# A minibinder against a Hymenobacter winged helix-turn-helix regulator

The target was a winged helix-turn-helix transcriptional regulator from Hymenobacter: MPVIPAEPTGVPVIDALAERIARRDQPRDTTDPRRFEPDRIRARIAEALRPLVPGRNSRGYGTMSHICYAFVEREASTTAQLAAAAGVQRIAAGHALGSLVRAGVLRWANVGTHRYYRLTRFGEDWLLALARCETPPAAPATGQ

The starting design was a 76-residue minibinder: MTKEEIRAVLEELRTEKSPERFVSRLRTEIADQITDPDYEEIKDDAKSSISELLDEGPDMRKNRWNHLEYDLDKVQ

Here is the predicted structure of the unmutated complex.
Amino acid sequence: MPVIPAEPTGVPVIDALAERIARRDQPRDTTDPRRFEPDRIRARIAEALRPLVPGRNSRGYGTMSHICYAFVEREASTTAQLAAAAGVQRIAAGHALGSLVRAGVLRWANVGTHRYYRLTRFGEDWLLALARCETPPAAPATGQ
Amino acid sequence: MTKEEIRAVLEELRTEKSPERFVSRLRTEIADQITDPDYEEIKDDAKSSISELLDEGPDMRKNRWNHLEYDLDKVQ
């Protein structure tokens, strides 16, 4: 019934043994100290995009991750601004944006003659979770 | 509109088979009817959904419906 308490015995050699065993049994801290850096956030975004936008190559996920990351800093963006953020031409940004709209991460509206992109509410919750190193919400039961 | 009224219209839209009627009802029964600031994001997303359906075609209807339900579930 009684459990041996974890209290020190006051005998140095016995307490040292106990401490050495306890240190060996501690879980390792594997927390990435750089996890909130932009390149680490973009890496998590790219991995989270795989189930949402299947069948792209690594460059395609890279482009989409830069586009998504731009919305950490901006509420609304044009195609040209997002192309610049991703370091790609407008046509490549347009393809990535279409994929992100179909995935339900982004939406757009025209303001005058310009199309402006914004996160959907799902996109906001999803991106915030990824930026925080949390599990993002599942996409609403999306069709393809 | 109230949350329950919005949900009722969305539920009717879930089974709407006509792409044209889906868009027209989304416009006239959701986007044009929401005036309560608590639902402004849903109103804006409904307008975006209309534009996106017209641009990309009706295959996106289920996707847009699911995301509008997600929006509504987030309003307290």
């Amino acid at each position: 019934m009684p459990v041996i308490p974890a209290e020190p015995t006051g005998v140095p050699v016995i307490d040292a043994l106990a401490e050495r065993i306890a240190r060996r049994d501690q879980p390792r801290d594997t927390t990435d100290p750089r996890r909130f850096e932009p390149d680490r956030i973009r890496a998590r975004i790219a991995e989270a995009l795989r189930p949402l936008v299947p069948g792209r190559n690594s460059r395609g996920y890279g482009t989409m991750s830069h586009i998504c990351y731009a919305f950490v800093e901006r509420e609304a963006s044009t195609t040209a601004q997002l192309a610049a953020a991703a370091g790609v031409q407008r046509i490549a940004a347009g393809h990535a944006l279409g994929s992100l709209v179909r995935a339900g991460v982004l939406r757009w509206a025209n303001v005058g003659t310009h199309r402006y992109y914004r996160l959907t509410r799902f996109g906001e919750d999803w991106l915030l979770a990824l930026a925080r190193c949390e599990t993002p919400p599942a996409a609403p039961a999306t069709g393809q | 509109m109230t949350k329950e009224e919005i949900r009722a219209v969305l539920e009717e839209l879930r089974t709407e088979k006509s792409p044209e009627r889906f868009v027209s009802r989304l416009r006239t029964e959701i986007a044009d009817q929401i005036t309560d600031p608590d639902y402004e994001e849903i109103k804006d997303d409904a307008k975006s959904s209309i534009s996106e359906l017209l641009d990309e075609g009706p295959d996106m209807r289920k996707n847009r419906w699911n995301h509008l339900e997600y929006d509504l579930d987030k309003v307290q």

The site had two neighbouring parts. Binder helix 3 lay against the target's strand residues Arg107, Trp108 and Arg115. Binder helix 4 ran from the target's helical Val101 and Arg102 to Arg121, Phe122 and Asp125, beside a loop bearing Pro140. Throughout, residues numbered above 100 belong to the target and all others to the binder.

All structures were computed models, and all binding outcomes were predicted from them rather than measured. Each mutant was made from and compared with the current lead, initially the starting design.

## Ser48 to Asp, Met60 to Asp and Asn66 to Glu

In helix 3, Ser48 rested against Arg107 and hydrogen-bonded to the Trp108 backbone. In helix 4, Met60 touched Arg102, and Asn66 lay against Pro140 and Ala141. With all three made acidic, the current lead remained by far the better predicted binder. The mutant had no reliable bound arrangement, so the damage could not be traced to any one contact.

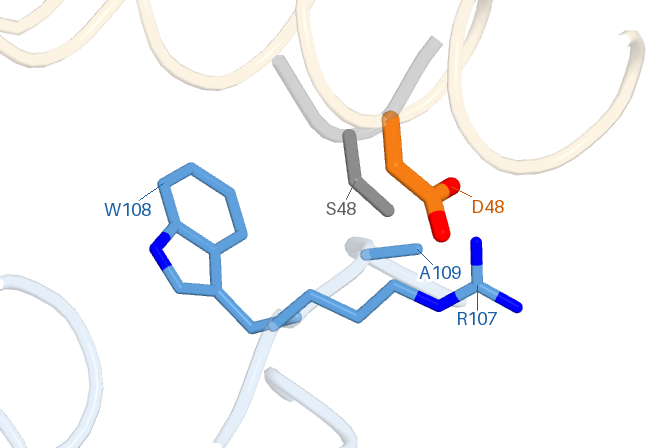
Ser48 to Asp near Arg107 and Trp108, with the old side chain gray, the new one orange and target residues blue. Dashes in these pictures mark polar contacts in a single prediction; the text goes by what most predictions agree on, which may be fewer bonds.

## Met60 to Ile and Tyr70 to Arg

Met60 touched Arg102, while Tyr70, further along helix 4, nestled among Arg121, Phe122 and Pro140 and hydrogen-bonded to Asp125. Predicted affinity showed a steep decline from the current lead, and the binder could not be placed with confidence. Arginine may have been a poor substitute for an aromatic ring beside the positive Arg121, although its effect was not isolated.

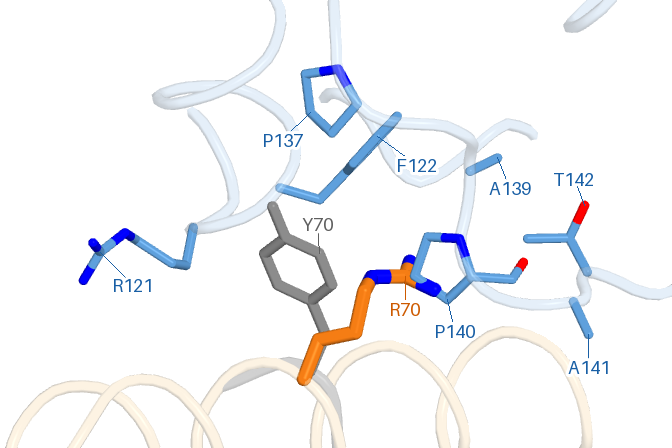
Tyr70 to Arg, overlaid on the earlier design's pose, near Arg121, Phe122 and Pro140.

## Met60 to Asp and Asn66 to Glu

These replacements altered the contacts with Arg102 and the Pro140 loop while leaving Ser48 intact. Computed affinity turned out far lower, again without a dependable pose. The Ser48 replacement was therefore unnecessary for a large loss. One possible cost was holding a carboxylate, which prefers water, against the nonpolar Pro140 and Ala141.

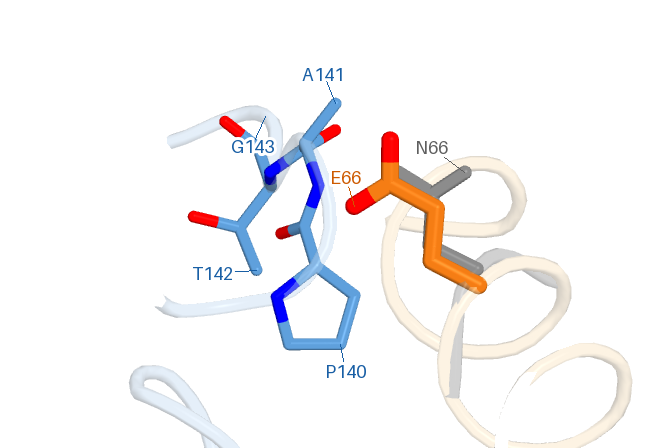
Asn66 to Glu, overlaid on the earlier design's pose, beside Pro140 and Ala141.

## Asp44 to Gln and Asp55 to Ile

In helix 3, Asp44 only grazed Arg107, whereas Asp55 lay against Trp108 and formed a salt bridge with Arg115. The prediction classed this mutant as affinity-reducing. Gln44 still brushed Arg107, and Ile55 kept the tryptophan contact without the salt bridge. A bulky nonpolar group may have fitted poorly so close to Arg115.

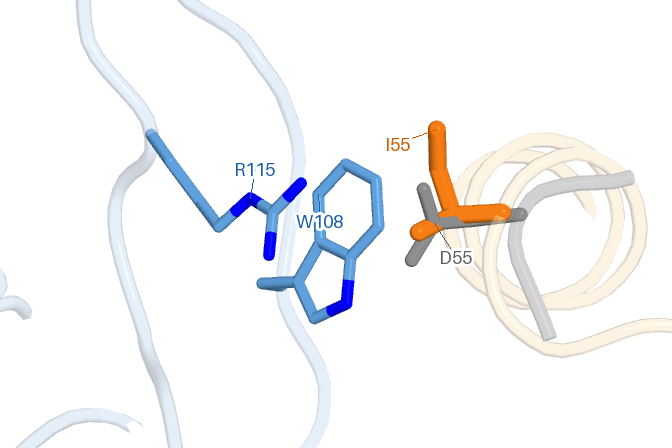
Asp55 to Ile beside Trp108 and Arg115.

## Asp44 to Glu, Glu52 to Arg and Asn66 to Glu

Glu52 of helix 3 lay among Val101, Arg107 and Trp108 and hydrogen-bonded to the Trp108 backbone. Asp44 skirted Arg107, and Asn66 met the Pro140 loop. Where these replacements were made, expected affinity fell sharply, and no convincing complex emerged. Arg52 could have been repelled by Arg107, but Glu66, shared with earlier poor mutants, was also suspect.

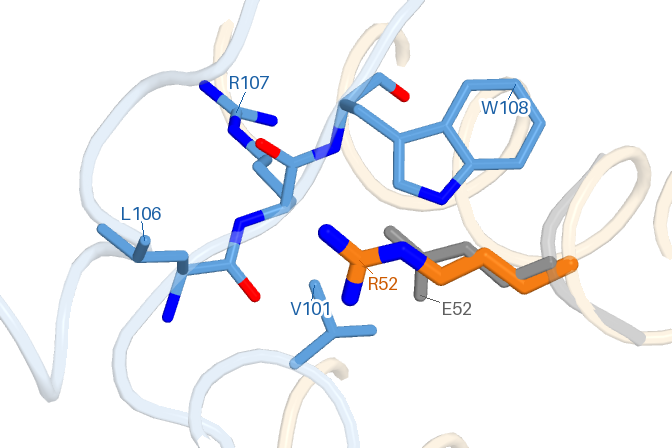
Glu52 to Arg, overlaid on the earlier design's pose, among Val101, Arg107 and Trp108.

## Glu56 to Gln and Asn66 to Ile

Glu56 of helix 3 made glancing contact with Val101 and Arg102, and Asn66 rested on Pro140 and Ala141. Against this mutant, the current lead was predicted to bind far better. The mutant's placement was uncertain. If position 66 was responsible, charge was not its only sensitivity, since branched isoleucine is neutral.

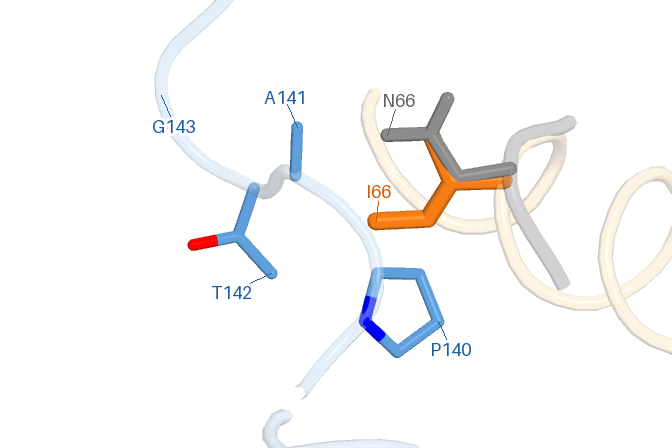
Asn66 to Ile beside Pro140, Ala141 and Thr142.

## Asp45 to Glu, Met60 to Arg and Asn63 to Gly

Asp45 of helix 3 leaned on Arg107. In helix 4, Met60 touched Arg102 and Asn63 hydrogen-bonded to its backbone. Modelled affinity showed a large decline, with no trustworthy pose. Plausible causes included placing one arginine beside another and loosening the helix with glycine.

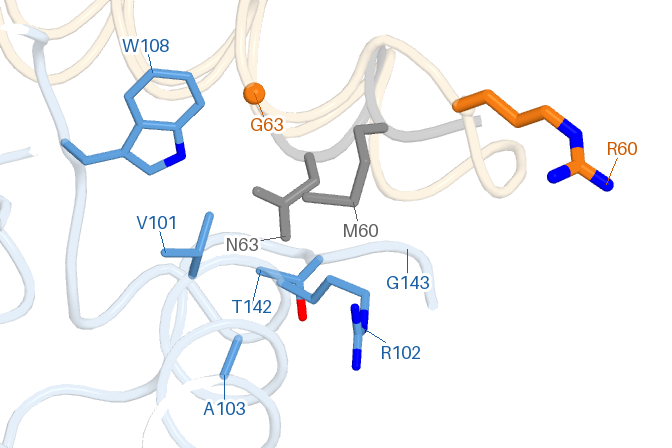
Asn63 to Gly and Met60 to Arg, overlaid on the earlier design's pose, near Val101 and Arg102.

## Arg64 to Val and His67 to Ser

In helix 4, Arg64 hydrogen-bonded to the Val101 backbone, and His67 fitted among Gly104, Phe122 and Pro140. Predicted affinity after the replacements proved lower. Val64 made no lasting contact, Ser67 scarcely reached Thr120, and Ser48 no longer rested on Arg107. The shorter side chains probably left this part of the interface underfilled.

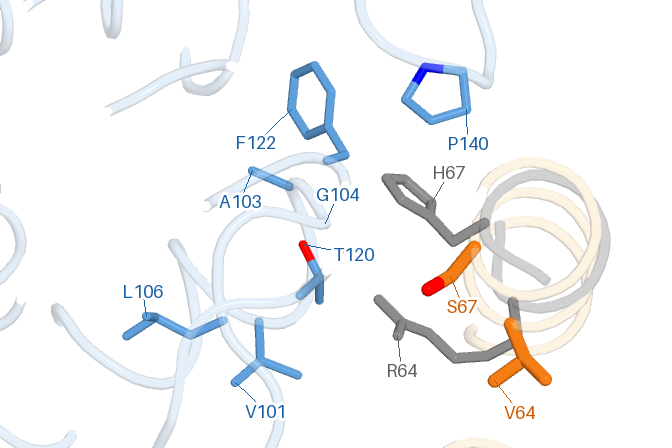
His67 to Ser and Arg64 to Val near Val101, Gly104, Thr120 and Phe122.

## Glu52 to Phe and Asp55 to Leu

Both acids touched Trp108, with Glu52 also reaching Val101 and Arg107, and Asp55 pairing with Arg115. The mutant was predicted to be affinity-reducing. Phe52 retained only Val101, Leu55 retained only Trp108, and Asn63 lost its hydrogen bond to Arg102. The rigid phenyl ring may have been the wrong shape to sit against the strand.

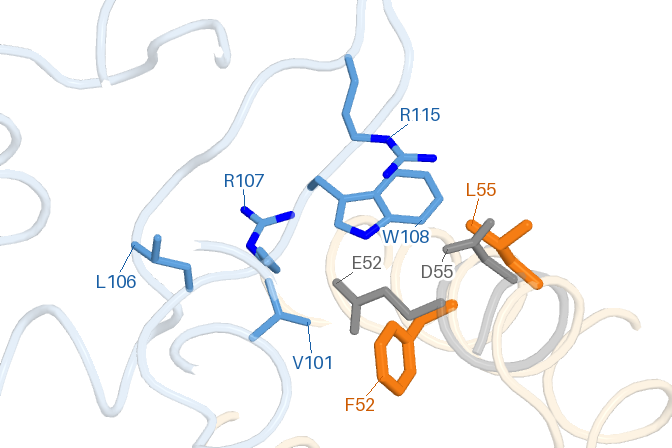
Glu52 to Phe and Asp55 to Leu near Val101, Arg107, Trp108 and Arg115.

## Lys62 to Phe and Asp71 to Glu

Both positions were peripheral on helix 4: Lys62 had no persistent partner, and Asp71 only brushed Arg121. With these replacements, computed affinity dropped steeply, and no binding geometry was well supported. The sparse original contacts did not explain so large a loss.

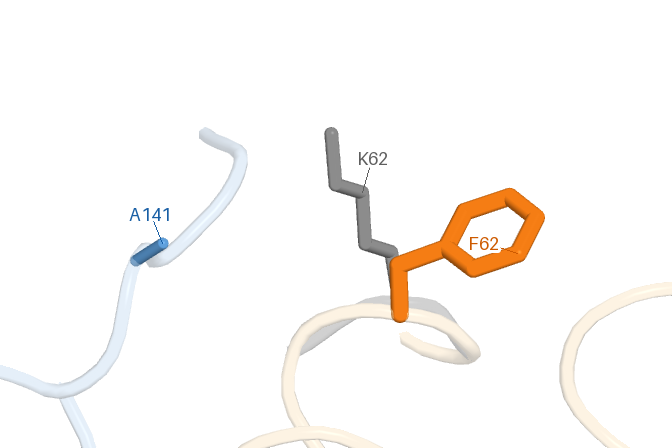
Lys62 to Phe, overlaid on the earlier design's pose, near Ala141.

## Glu41 to Ser, Glu52 to Asp and Asn63 to Asp

Glu41 of helix 3 formed a salt bridge with Arg107, while Glu52 and Asn63 hydrogen-bonded to the backbones of Trp108 and Arg102, respectively. The current lead stayed much the better binder in the prediction, which left the mutant's pose unresolved. Each replacement could have contributed: serine has no charge, Asp52 has less reach than glutamate, and Asp63 lacks asparagine's side-chain hydrogen-bond donor.

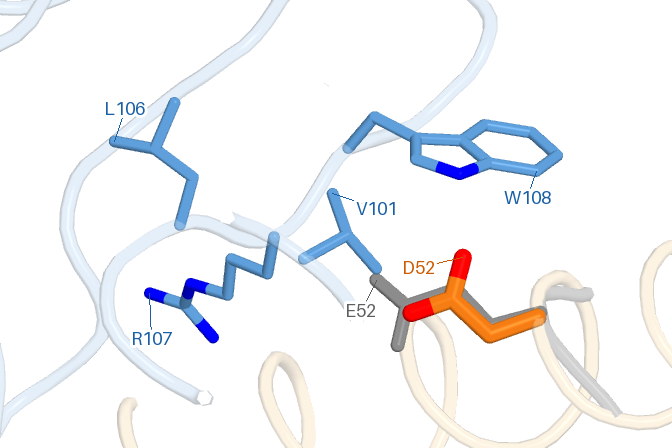
Glu52 to Asp, overlaid on the earlier design's pose, near Val101, Arg107 and Trp108.

## Asp45 to Glu and Asn66 to Phe

Asp45 lay against Arg107, and Asn66 against Pro140 and Ala141. Enlarging both brought a severe decline in expected affinity, and no credible pose was found. Although aromatic rings often stack well on proline, there may have been too little room for one beside this loop.

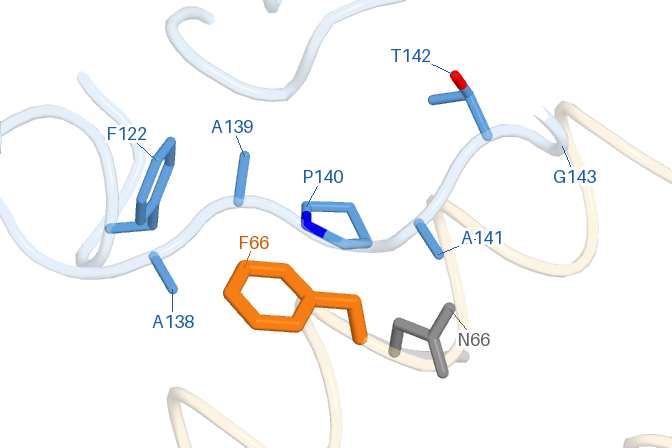
Asn66 to Phe near Phe122, Pro140 and Ala141.

## Asn63 to Ser and Arg64 to Asn

These helix 4 neighbours hydrogen-bonded to the target backbone at Arg102 and Val101, respectively. Modelled affinity came out far lower, and the binder had no well-defined position. Shortening both side chains at once may have put that backbone out of reach, even though both remained polar.

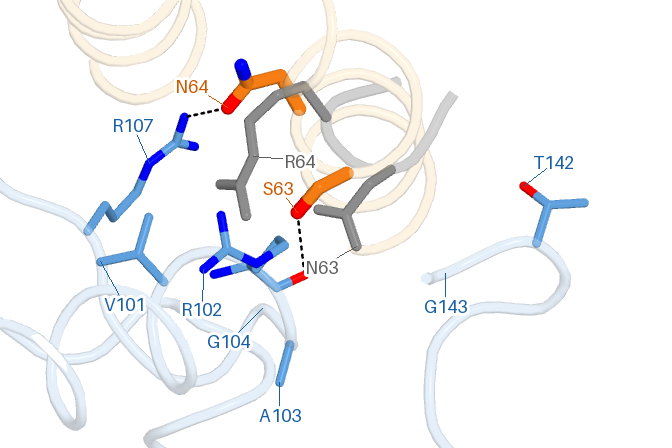
Asn63 to Ser and Arg64 to Asn beside Val101, Arg102 and Ala103.

## Asp55 to Glu and Lys62 to Glu

Asp55 engaged Trp108 and Arg115, while Lys62 had no regular contact with the target. The prediction classed this mutant as affinity-enhancing, and it became the current lead. Glu55 preserved both the tryptophan contact and the salt bridge. Glu62 now lay against Thr142 and hydrogen-bonded to it, although Asn63 lost its bond to Arg102. The added hold on the loop was a plausible source of the gain, but neither replacement was tested alone.

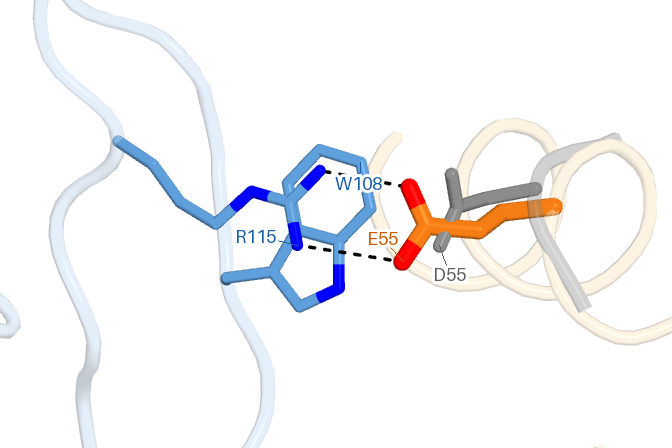
Asp55 to Glu beside Trp108 and Arg115.

## Glu56 to Pro and His67 to Asp

In the current lead, Glu56 formed a salt bridge with Arg102, and His67 still sat among Gly104, Phe122 and Pro140. Where both were replaced, predicted affinity plunged, leaving no reliable complex. Proline may have distorted helix 3 while removing an ion pair, and aspartate would have brought charge into a largely nonpolar niche.

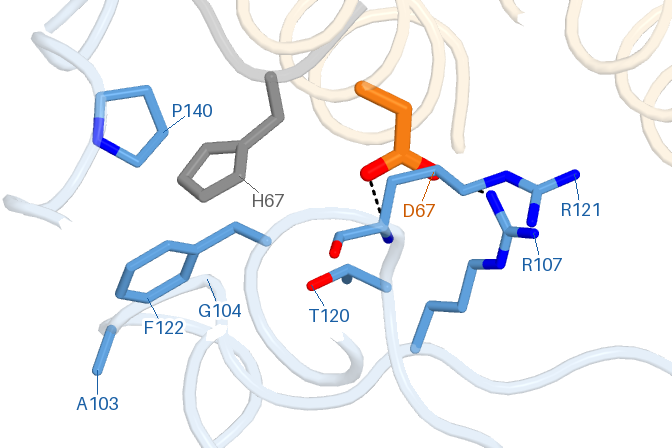
His67 to Asp among Gly104, Phe122 and Pro140.

## Glu52 to Ile and Glu55 to Ala

Glu52 touched Val101, Arg107 and Trp108 and bonded to the Trp108 backbone, while Glu55 touched Trp108 and paired with Arg115. With both acids replaced, the current lead was outperformed in predicted binding, and the mutant took its place.

Ile52 still met Val101, Arg107 and Trp108, and Ala55 stayed against Trp108, although the hydrogen bond and salt bridge were gone. Elsewhere, Asp44 gained a backbone hydrogen bond with Arg107, and Asn63 recovered its bond to Arg102. Ser48 lost a hydrogen bond to Arg107, and Arg64 let go of Val101. Compact nonpolar residues may have covered this patch without the cost of stripping water from carboxylates. The contrast with the Phe52 and Leu55 pair suggested that size and shape mattered too.

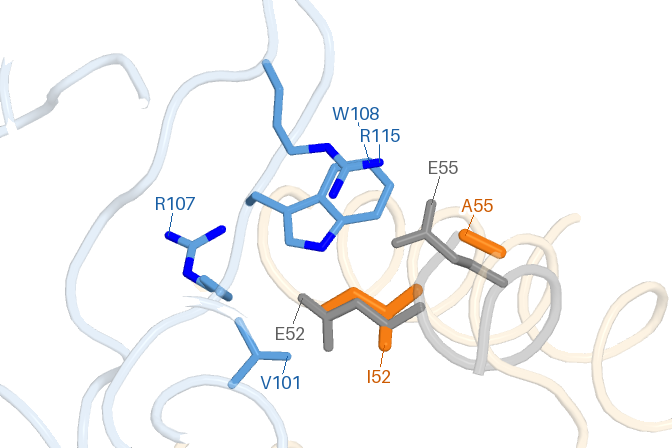
Glu52 to Ile and Glu55 to Ala near Val101, Arg107, Trp108 and Arg115.

## Glu40 to Leu, Ile42 to Val and Asp44 to Glu

Of these helix 3 residues, only Asp44 consistently engaged the target, through its backbone hydrogen bond with Arg107. Computed affinity showed an improvement over the current lead, and all three replacements were carried forward. Glu44 kept the bond, while Leu40 and Val42 found no steady partner, so the contacts did not explain the gain. A more stable helix was one possibility, as glutamate favors helices more than aspartate does.

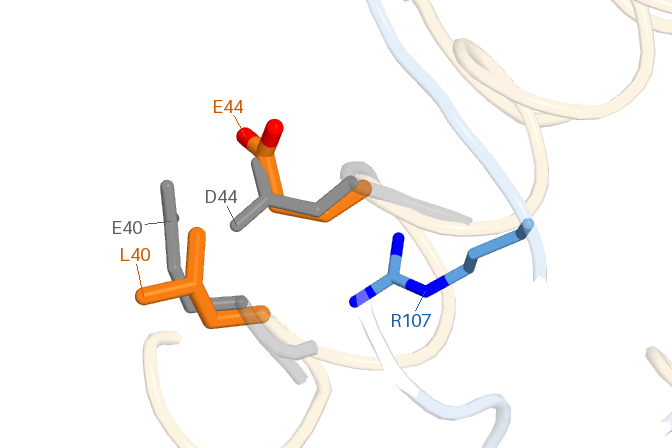
Asp44 to Glu and Glu40 to Leu, shown with Arg107.

## Ser51 to Leu, Asp59 to Pro and Asn66 to Gln

Ser51 of helix 3 touched Trp108. In helix 4, Asp59 had no stable target contact, and Asn66 met Pro140 and Ala141. Expected affinity turned out lower, and the current lead was retained. Leu51 and Gln66 kept their predecessors' partners, and Pro59 gained none. Asp45 acquired a salt bridge with Arg107, but Glu62 lost its hydrogen bond to Thr142, perhaps reflecting a small shift of helix 4 against the loop.

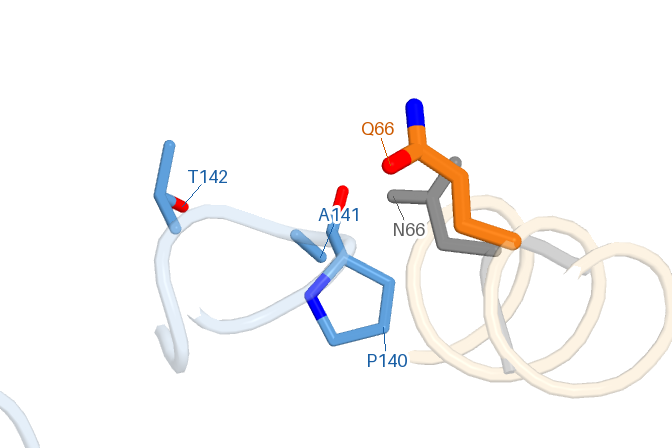
Asn66 to Gln beside Pro140, Ala141 and Thr142.

## The resulting design and the target's preferences

The best design overall carried Leu40, Val42, Glu44, Ile52, Ala55 and Glu62: MTKEEIRAVLEELRTEKSPERFVSRLRTEIADQITDPDYLEVKEDAKSSISILLAEGPDMRENRWNHLEYDLDKVQ

It was predicted to bind far better than the starting design, and its interface was modelled with confidence.

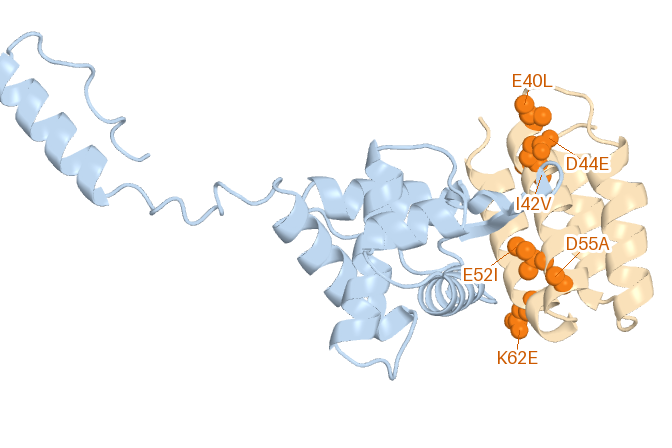
The final complex, with the target pale blue, the binder pale orange and side chains that differ from the start as orange spheres.

Along helix 3, the predictions favored polar partners for Arg107 and compact side chains over Trp108. Glu41 supplied a salt bridge and Glu44 a backbone hydrogen bond to the arginine, while Ser48 bonded to the Trp108 backbone. Ser51, Ile52 and Ala55 covered the tryptophan, and in that setting the salt bridge to Arg115 was dispensable.

Along helix 4, they favored keeping the flexible Met60 and the Asn63 amide at Arg102, the short, neutral Asn66 against Pro140 and Ala141, and the rings of His67 and Tyr70 against Phe122 and Pro140. Glu62 added a hydrogen bond to Thr142, while Tyr70 and the unvaried Lys74 engaged Asp125.

Because replacements always came in groups, the cautions about single positions remained inferences. Every mutant that altered Met60, Asn63, Arg64, Asn66, His67 or Tyr70 was predicted to bind less well. The predictions also favored avoiding arginine, aspartate or phenylalanine at position 52, bulky nonpolar residues at position 55, and proline or glycine in the contacting helices.